The target is a CheW-like domain-containing protein from Erwiniaceae.

Target sequence: MSIQHLLLSTDGGAVIIESEQLESELVIPPHLQTLTGGEADSDIGHRVAVTKHYCKGRYYAVALDRHAASNEIDDVIDLLHPAPLE

Starting antibody Fv, numbered sequentially along each chain: VH: EVQLVESGAEVKKPGSSVKVSCMASGGSLSKYAVSWVRQAPGQGLEWMGGIFLITGIPNYAQKFQGRVTITADASTSTVYMELSSLRSEDTAVYYCARDSPKSEFSYGWGPLDVWGQGTTVTVSS VL: QSALTQPASLSGSPGQSITISCSGSSSDIGYFNSVSWYQQHPGKAPKLIIYDVSKRPSGVSDRLSGSKSGTTASLTISGLQAEDEADYYCSSLNSKRIRVFGGGTKLTVL

Backbone model:
Amino acid sequence: MSIQHLLLSTDGGAVIIESEQLESELVIPPHLQTLTGGEADSDIGHRVAVTKHYCKGRYYAVALDRHAASNEIDDVIDLLHPAPLE
Amino acid sequence: EVQLVESGAEVKKPGSSVKVSCMASGGSLSKYAVSWVRQAPGQGLEWMGGIFLITGIPNYAQKFQGRVTITADASTSTVYMELSSLRSEDTAVYYCARDSPKSEFSYGWGPLDVWGQGTTVTVSS
Amino acid sequence: QSALTQPASLSGSPGQSITISCSGSSSDIGYFNSVSWYQQHPGKAPKLIIYDVSKRPSGVSDRLSGSKSGTTASLTISGLQAEDEADYYCSSLNSKRIRVFGGGTKLTVL
Repeated sequence: MSIQHLLLSTDGGAVIIESEQLESELVIPPHLQTLTGGEADSDIGHRVAVTKHYCKGRYYAVALDRHAASNEIDDVIDLLHPAPLE
Repeated sequence: EVQLVESGAEVKKPGSSVKVSCMASGGSLSKYAVSWVRQAPGQGLEWMGGIFLITGIPNYAQKFQGRVTITADASTSTVYMELSSLRSEDTAVYYCARDSPKSEFSYGWGPLDVWGQGTTVTVSS
Repeated sequence: QSALTQPASLSGSPGQSITISCSGSSSDIGYFNSVSWYQQHPGKAPKLIIYDVSKRPSGVSDRLSGSKSGTTASLTISGLQAEDEADYYCSSLNSKRIRVFGGGTKLTVL
């Protein structure tokens, strides 16, 4: 069984990312064929801290790659229904 | 079946602004983003920007940054695009289109699976 | 000017197959498998015909197929019919998740 992490991405969207365990950080790796020599490509691999977010009696693993207020995070949880941490 | 209905054609003078509306019928846009795409006469498609309805967060193409404002009313499933400081080069058909990422595990930018009928904006003196 | 390059025009005879290419930089088309294709008849809004490189929406003919190799995507239309005469646009999300379009291809069926 995997742990679901809710990533709020810089483009304004959100995605559920699964790992075998609760991570302290997500590494947001580019596509497998990443830009070669992409010295100017700031999107190749970066780290996003994971926090526990409390919502409606449950905790969720959340990674914020943008600023988000607590109610915005709650709205995204209600939209995508990530599995809570327990 | 969801349809996007845009507001009617506009004739505008240079230097003015235009605001086009795009409303969903037969369904809700609350789980989606909406993009605005324009097409000048005889030209191709050009992405201007879009907005996520649940969060109200817009994203703009660099070319239009500072002149375009995109807003949404999630309760009415309506999106608005306002383009200011109009020039003759802004004469085009303006489409709204629904971004659908085709994944239950995400929302965000995706294929444009539903399009409005287009709004013709003519900028002339 | 378009981030993705398509031929400006192509033609074919009824019953033939044609392939429309769409190429760009790694950051514009090679980063995600997000290529989509749109068909536009004169005076009409574009219509989604291919998404995620090769998938067809419900109601789109199986004569239309899509593929990608490296930084070149292709739309193939088999068994050309008069109704296939239209403008075709490829699109992708670039590495910054900004939508980019090709310049369009006018397909004529002779």

All structures and outcomes described here come from computation, not from laboratory measurement.

## Step 1: VH K31E

The CDR-H1 mutation VH K31E is favored by the calculation. Lysine and glutamate both rest against target L79, but the pose shifts. VH T55 gains a hydrogen bond to the backbone of target G12, and VH I57 meets target G12 and R66, while VH F52 leaves target G13 and VH W109 leaves target D11. The benefit may come from this resettling, since leucine offers glutamate no charge to pair with. The mutant becomes the baseline.

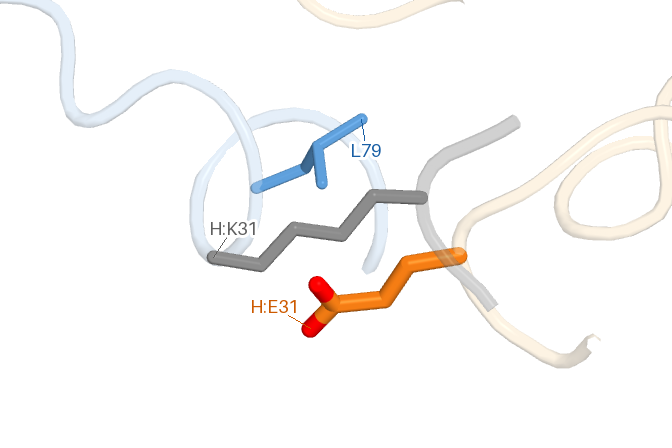
VH K31E beside target L79, with the old side chain in gray, the new one in orange and the target in blue. The close-ups each come from a single predicted structure, whose polar contacts are dashed; only those that persist from model to model count as bonds in the text.

## Step 2: VH F52R and N59Y

With VH F52R and N59Y together in CDR-H2, the design is expected to be a much weaker binder. In the baseline, VH F52 lies against target G12, and VH N59 hydrogen-bonds to the backbone of target D11. The mutant cannot be placed reliably. Added charge or bulk may disturb this close approach, but neither mutation can be singled out.

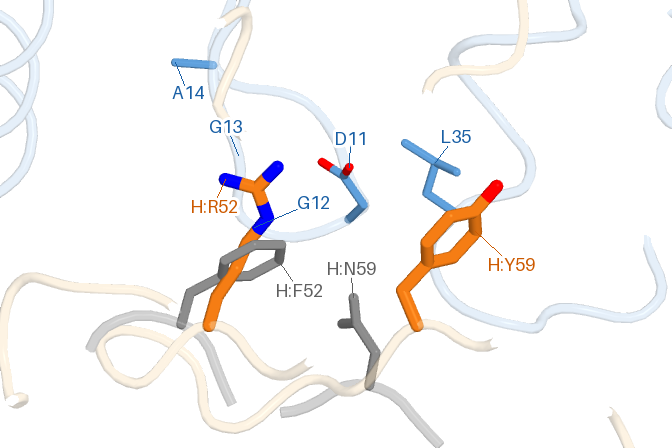
VH F52R and N59Y with target D11, G12, G13, A14 and L35.

## Step 3: VH I54W and Y107L

The calculation strongly disfavors pairing VH I54W in CDR-H2 with VH Y107L in CDR-H3. Both original residues touch the target helix at L79. The tyrosine also contacts target G13 and L80 and shares a backbone hydrogen bond with target A14. No dependable pose emerges, although both replacements are hydrophobic, which suggests that shape matters at one or both sites.

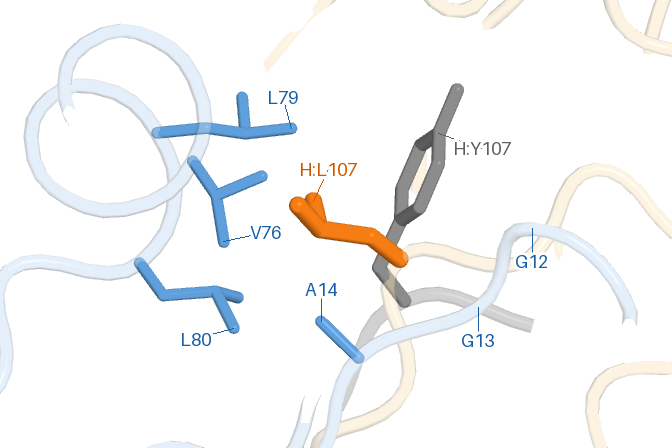
VH Y107L among target G13, A14, V76, L79 and L80.

## Step 4: VH Y107W and VL F32N

Combining VH Y107W with VL F32N in CDR-L1 is expected to give a far weaker binder. One mutation enlarges the ring beside target G13, L79 and L80, and the other removes a ring that leans on target H31. The resulting model is too uncertain to show which does the damage.

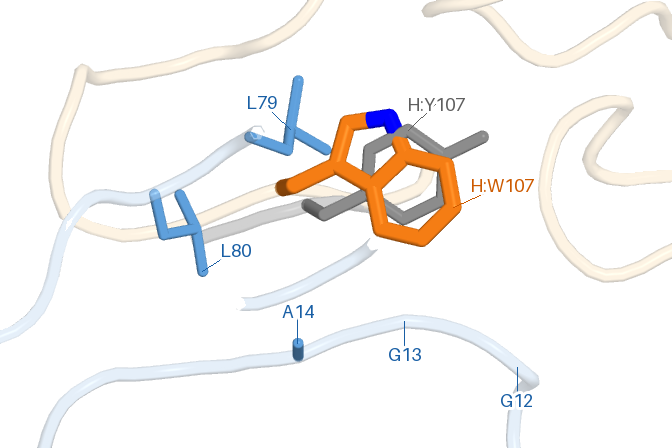
VH Y107W in the double mutant, near target G13, A14, L79 and L80.

## Step 5: VL R97L

VL R97L, in CDR-L3, is heavily disfavored by the calculation. The arginine forms a salt bridge with target D11, which leucine cannot do, and the mutant has no trustworthy pose. A positive partner for this aspartate therefore seems important.

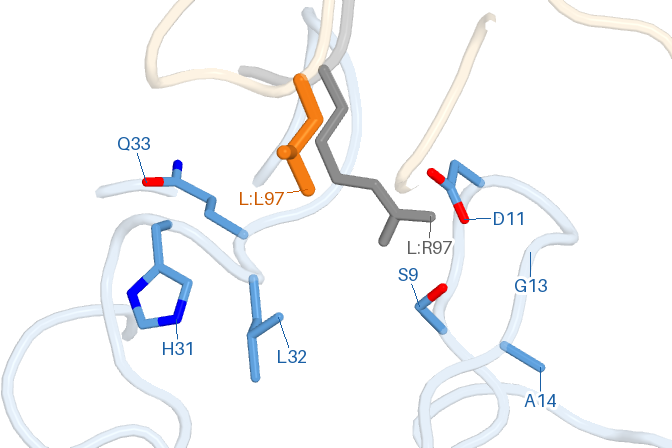
VL R97L laid onto the baseline pose, with target S9, D11 and L32 among its surroundings.

## Step 6: VH Y107W

On its own, VH Y107W is expected to make a much weaker binder. Tryptophan keeps the contacts with target G13, L79 and L80 and the backbone bond to A14, but the antibody moves. VH E31 loses target L79, and VH T55 and I57 lose target G12. New contacts, from VH F52, VH I57 and VL R97 to target G13, E72 and D11 respectively, evidently do not compensate. The larger ring probably fits only by displacing its neighbors, and it could by itself account for step 4.

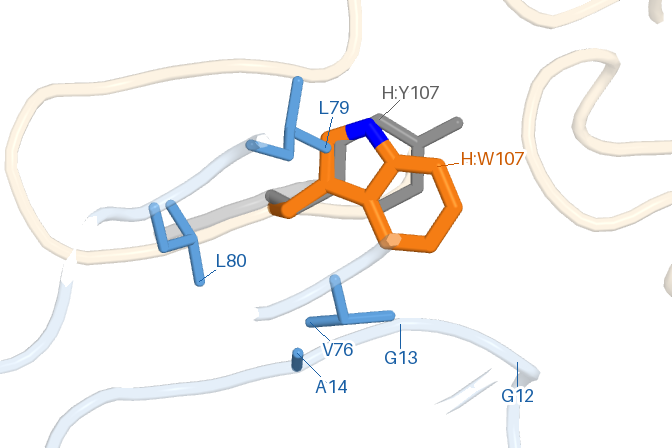
VH Y107W with target G12, G13, A14, V76, L79 and L80.

## Step 7: VH I57E

The calculation sharply disfavors VH I57E in CDR-H2. Isoleucine sits against target G12 and R66, whereas the glutamate variant finds no convincing placement. Pairing with the arginine might look attractive, but target D11 and E72 are also nearby. Repulsion and lost nonpolar contact are both plausible causes.

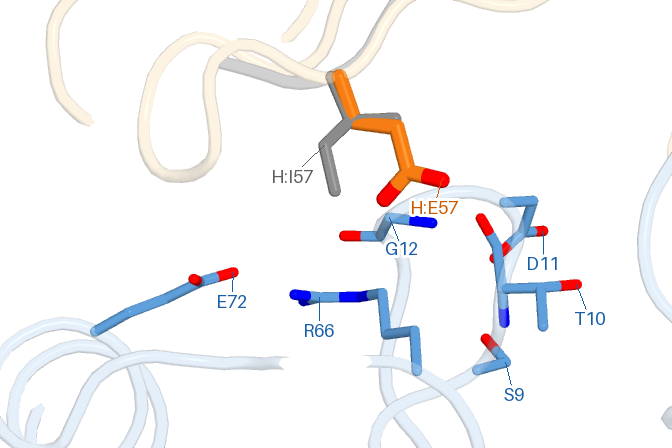
VH I57E superimposed on the baseline pose, near target D11, G12, R66 and E72.

## Step 8: VL Y31K

VL Y31K, in CDR-L1, leaves predicted binding about the same. The tyrosine touches and hydrogen-bonds to target H31, while lysine makes no lasting contact. The tyrosine's interactions thus appear to add little net stability. With no gain, the baseline is kept.

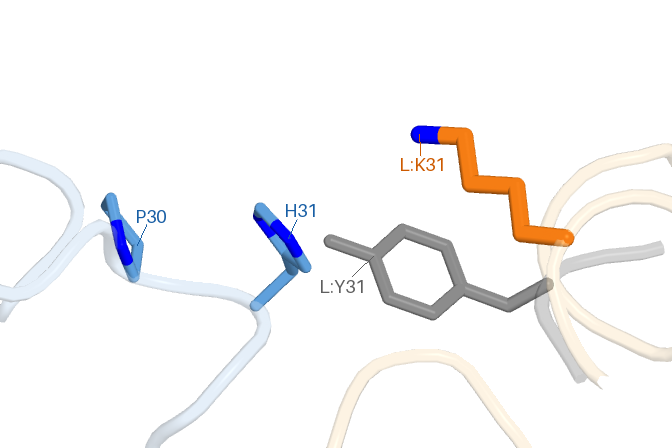
VL Y31K beside target P30 and H31.

## Step 9: VH I54K

A far weaker binder is expected from VH I54K. The isoleucine makes a hydrophobic contact with target L79, and with lysine the complex cannot be modelled with confidence. Tryptophan here also fares badly in step 3, though alongside another mutation. Both results are consistent with a need for a compact nonpolar side chain.

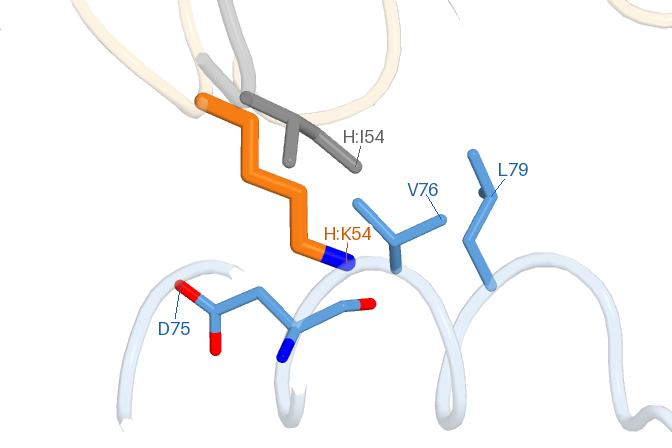
VH I54K laid onto the baseline pose, with target D75, V76 and L79.

## Step 10: VH T55N

VH T55N, in CDR-H2, is strongly disfavored by the calculation. Threonine hydrogen-bonds to the backbone of target G12 and rests against target E72. Asparagine can also form hydrogen bonds, but its longer reach may not suit the spacing. The mutant's pose is too uncertain to confirm this.

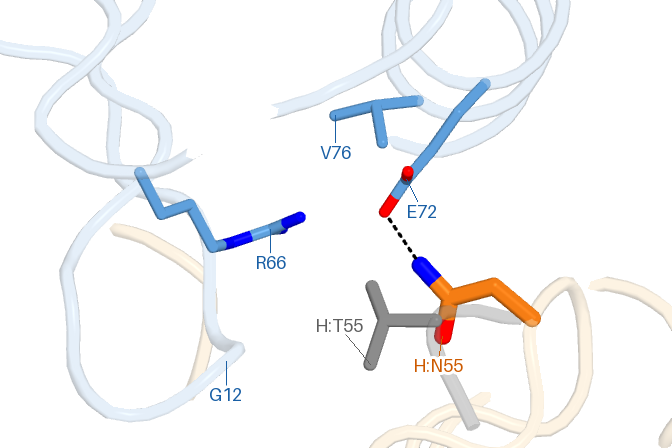
VH T55N with target G12, R66, E72 and V76.

## Step 11: VH W109Y and VL Y31V

The calculation neither favors nor disfavors VH W109Y, in CDR-H3, combined with VL Y31V. Neither aromatic residue at VH 109 holds a steady contact. Valine gives up the tyrosine's interactions with target H31, and VL F32 also leaves that histidine, while VH F52 regains target G13. As in step 8, contact with target H31 looks dispensable. Neither mutation is retained.

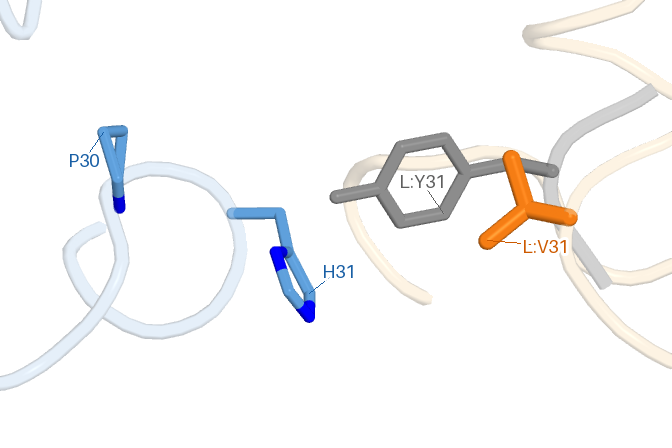
VL Y31V next to target P30 and H31.

## Step 12: VL K96R

With VL K96R in CDR-L3, the design is expected to bind about as well as the baseline. Lysine only grazes target T34 and L35, and arginine finds no regular partner. Exchanging positive side chains at this edge seems to matter little, and the lysine stays.

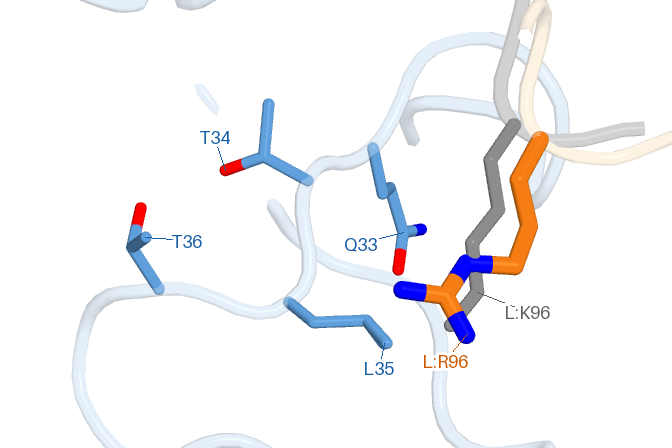
VL K96R near target Q33, T34, L35 and T36.

## Step 13: VH N59H

VH N59H is expected to yield a weaker binder. Histidine touches target D11 but lacks asparagine's hydrogen bond to its backbone. VH I54 also loses target L79, and VH Y107 loses target G13. Together with the tyrosine tried in step 2, this suggests that a small amide suits the position better than a ring.

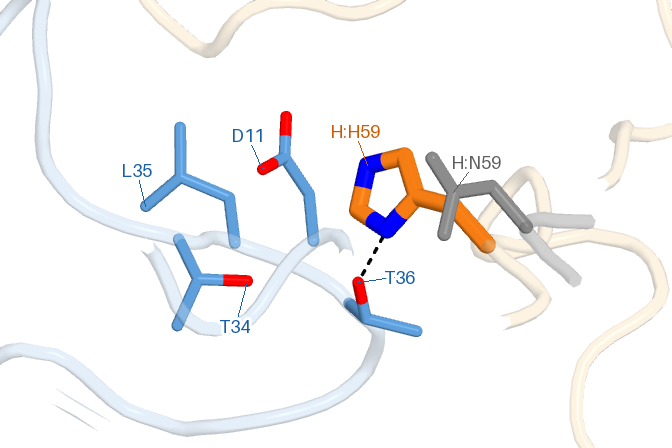
VH N59H with target D11, T34, L35 and T36.

## Step 14: VL G30R and Y31R

The calculation favors the CDR-L1 pair VL G30R and Y31R. The glycine has no steady contact and the tyrosine engages target H31, whereas the arginines merely brush target E39 and P29, respectively. As the pose shifts, VH F52 reaches target G13, VH I57 reaches target E72, and VH N59 hydrogen-bonds to the backbone of target T10. Meanwhile VH E31 loses target L79, and VH T55 loses target G12 and E72.

Attraction to an acidic target may help, as may the new VH contacts, but the arginines' faint contacts do not explain the gain, and neither can be credited alone. Both join VH K31E in the baseline.

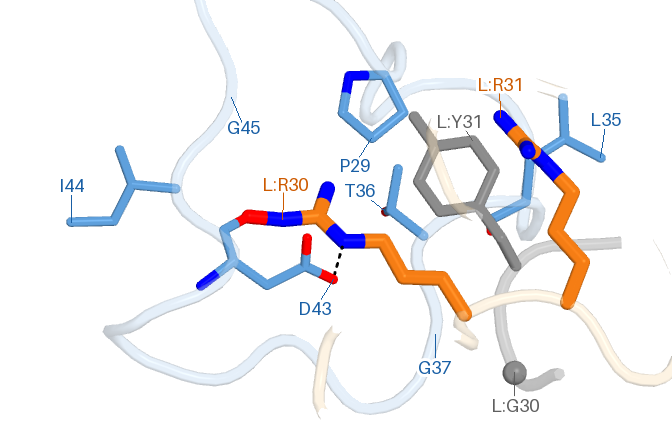
VL G30R and Y31R, with the old binder laid onto the new pose, near target P29, L35 and D43.

## Step 15: VH Y107I

The VH Y107I mutant is expected to be a stronger binder than this new baseline. Here the tyrosine hydrogen-bonds to target R66 and the G12 backbone and contacts target G13, A14, V76 and L79. Isoleucine gives up those side-chain hydrogen bonds, keeps the backbone bond to target A14, and nestles against target G13, L79 and L80. VH I57 also recovers target G12. A compact, branched side chain probably fits between strand and helix better than tyrosine or tryptophan. The similar leucine of step 3 may have suffered from its different branching or from the accompanying VH I54W. The isoleucine is kept.

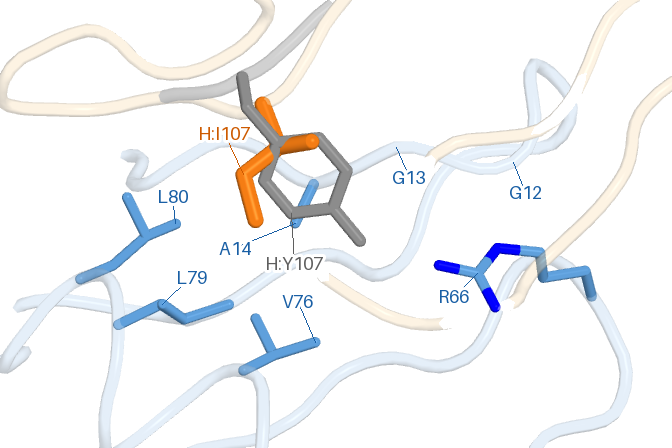
VH Y107I among target G12, G13, A14, R66, V76, L79 and L80.

## The resulting design

The best design carries VH K31E and Y107I with VL G30R and Y31R. It is expected to be a far stronger binder than the starting antibody, and its interface is modelled with confidence.

Final sequence: VH: EVQLVESGAEVKKPGSSVKVSCMASGGSLSEYAVSWVRQAPGQGLEWMGGIFLITGIPNYAQKFQGRVTITADASTSTVYMELSSLRSEDTAVYYCARDSPKSEFSIGWGPLDVWGQGTTVTVSS VL: QSALTQPASLSGSPGQSITISCSGSSSDIRRFNSVSWYQQHPGKAPKLIIYDVSKRPSGVSDRLSGSKSGTTASLTISGLQAEDEADYYCSSLNSKRIRVFGGGTKLTVL

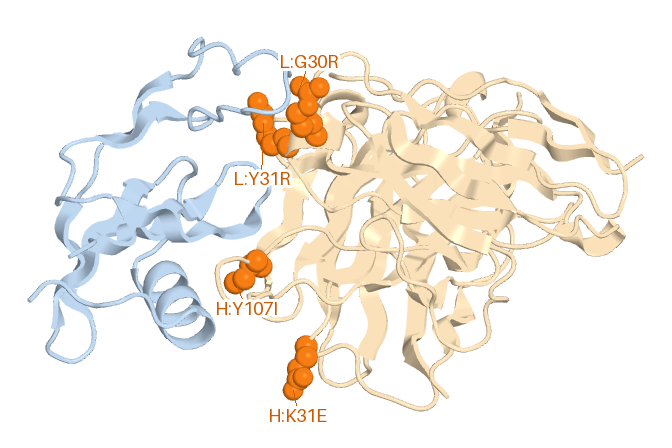
The final complex, with the target in pale blue, the binder in pale orange and the mutated side chains as orange spheres.

The predictions favor a binder whose CDR-H3 runs along the target strand, with backbone hydrogen bonds from VH F105 and I107 to target I16 and A14, and VH S106 against target V15. The target helix around L79 and L80, also touched by VH K102, is best met by isoleucine at VH 54 and 107. At the target's T10 to G13 turn, they favor nonpolar VH F52 and I57 against the glycines, a backbone-binding amide at VH N59, and a positive VL R97 paired with target D11.

The periphery is more forgiving: VL 31 and 96 tolerate the changes tried, and arginines at VL 30 and 31 are favored as a pair. VH 109 accepts tyrosine in the one combination tested, and glutamate is preferred to lysine at VH 31 for no clear contact-based reason. The predictions argue against tryptophan at VH 107, lysine at VH 54, glutamate at VH 57, asparagine for VH T55, a ring at VH 59, and loss of the salt bridge to target D11.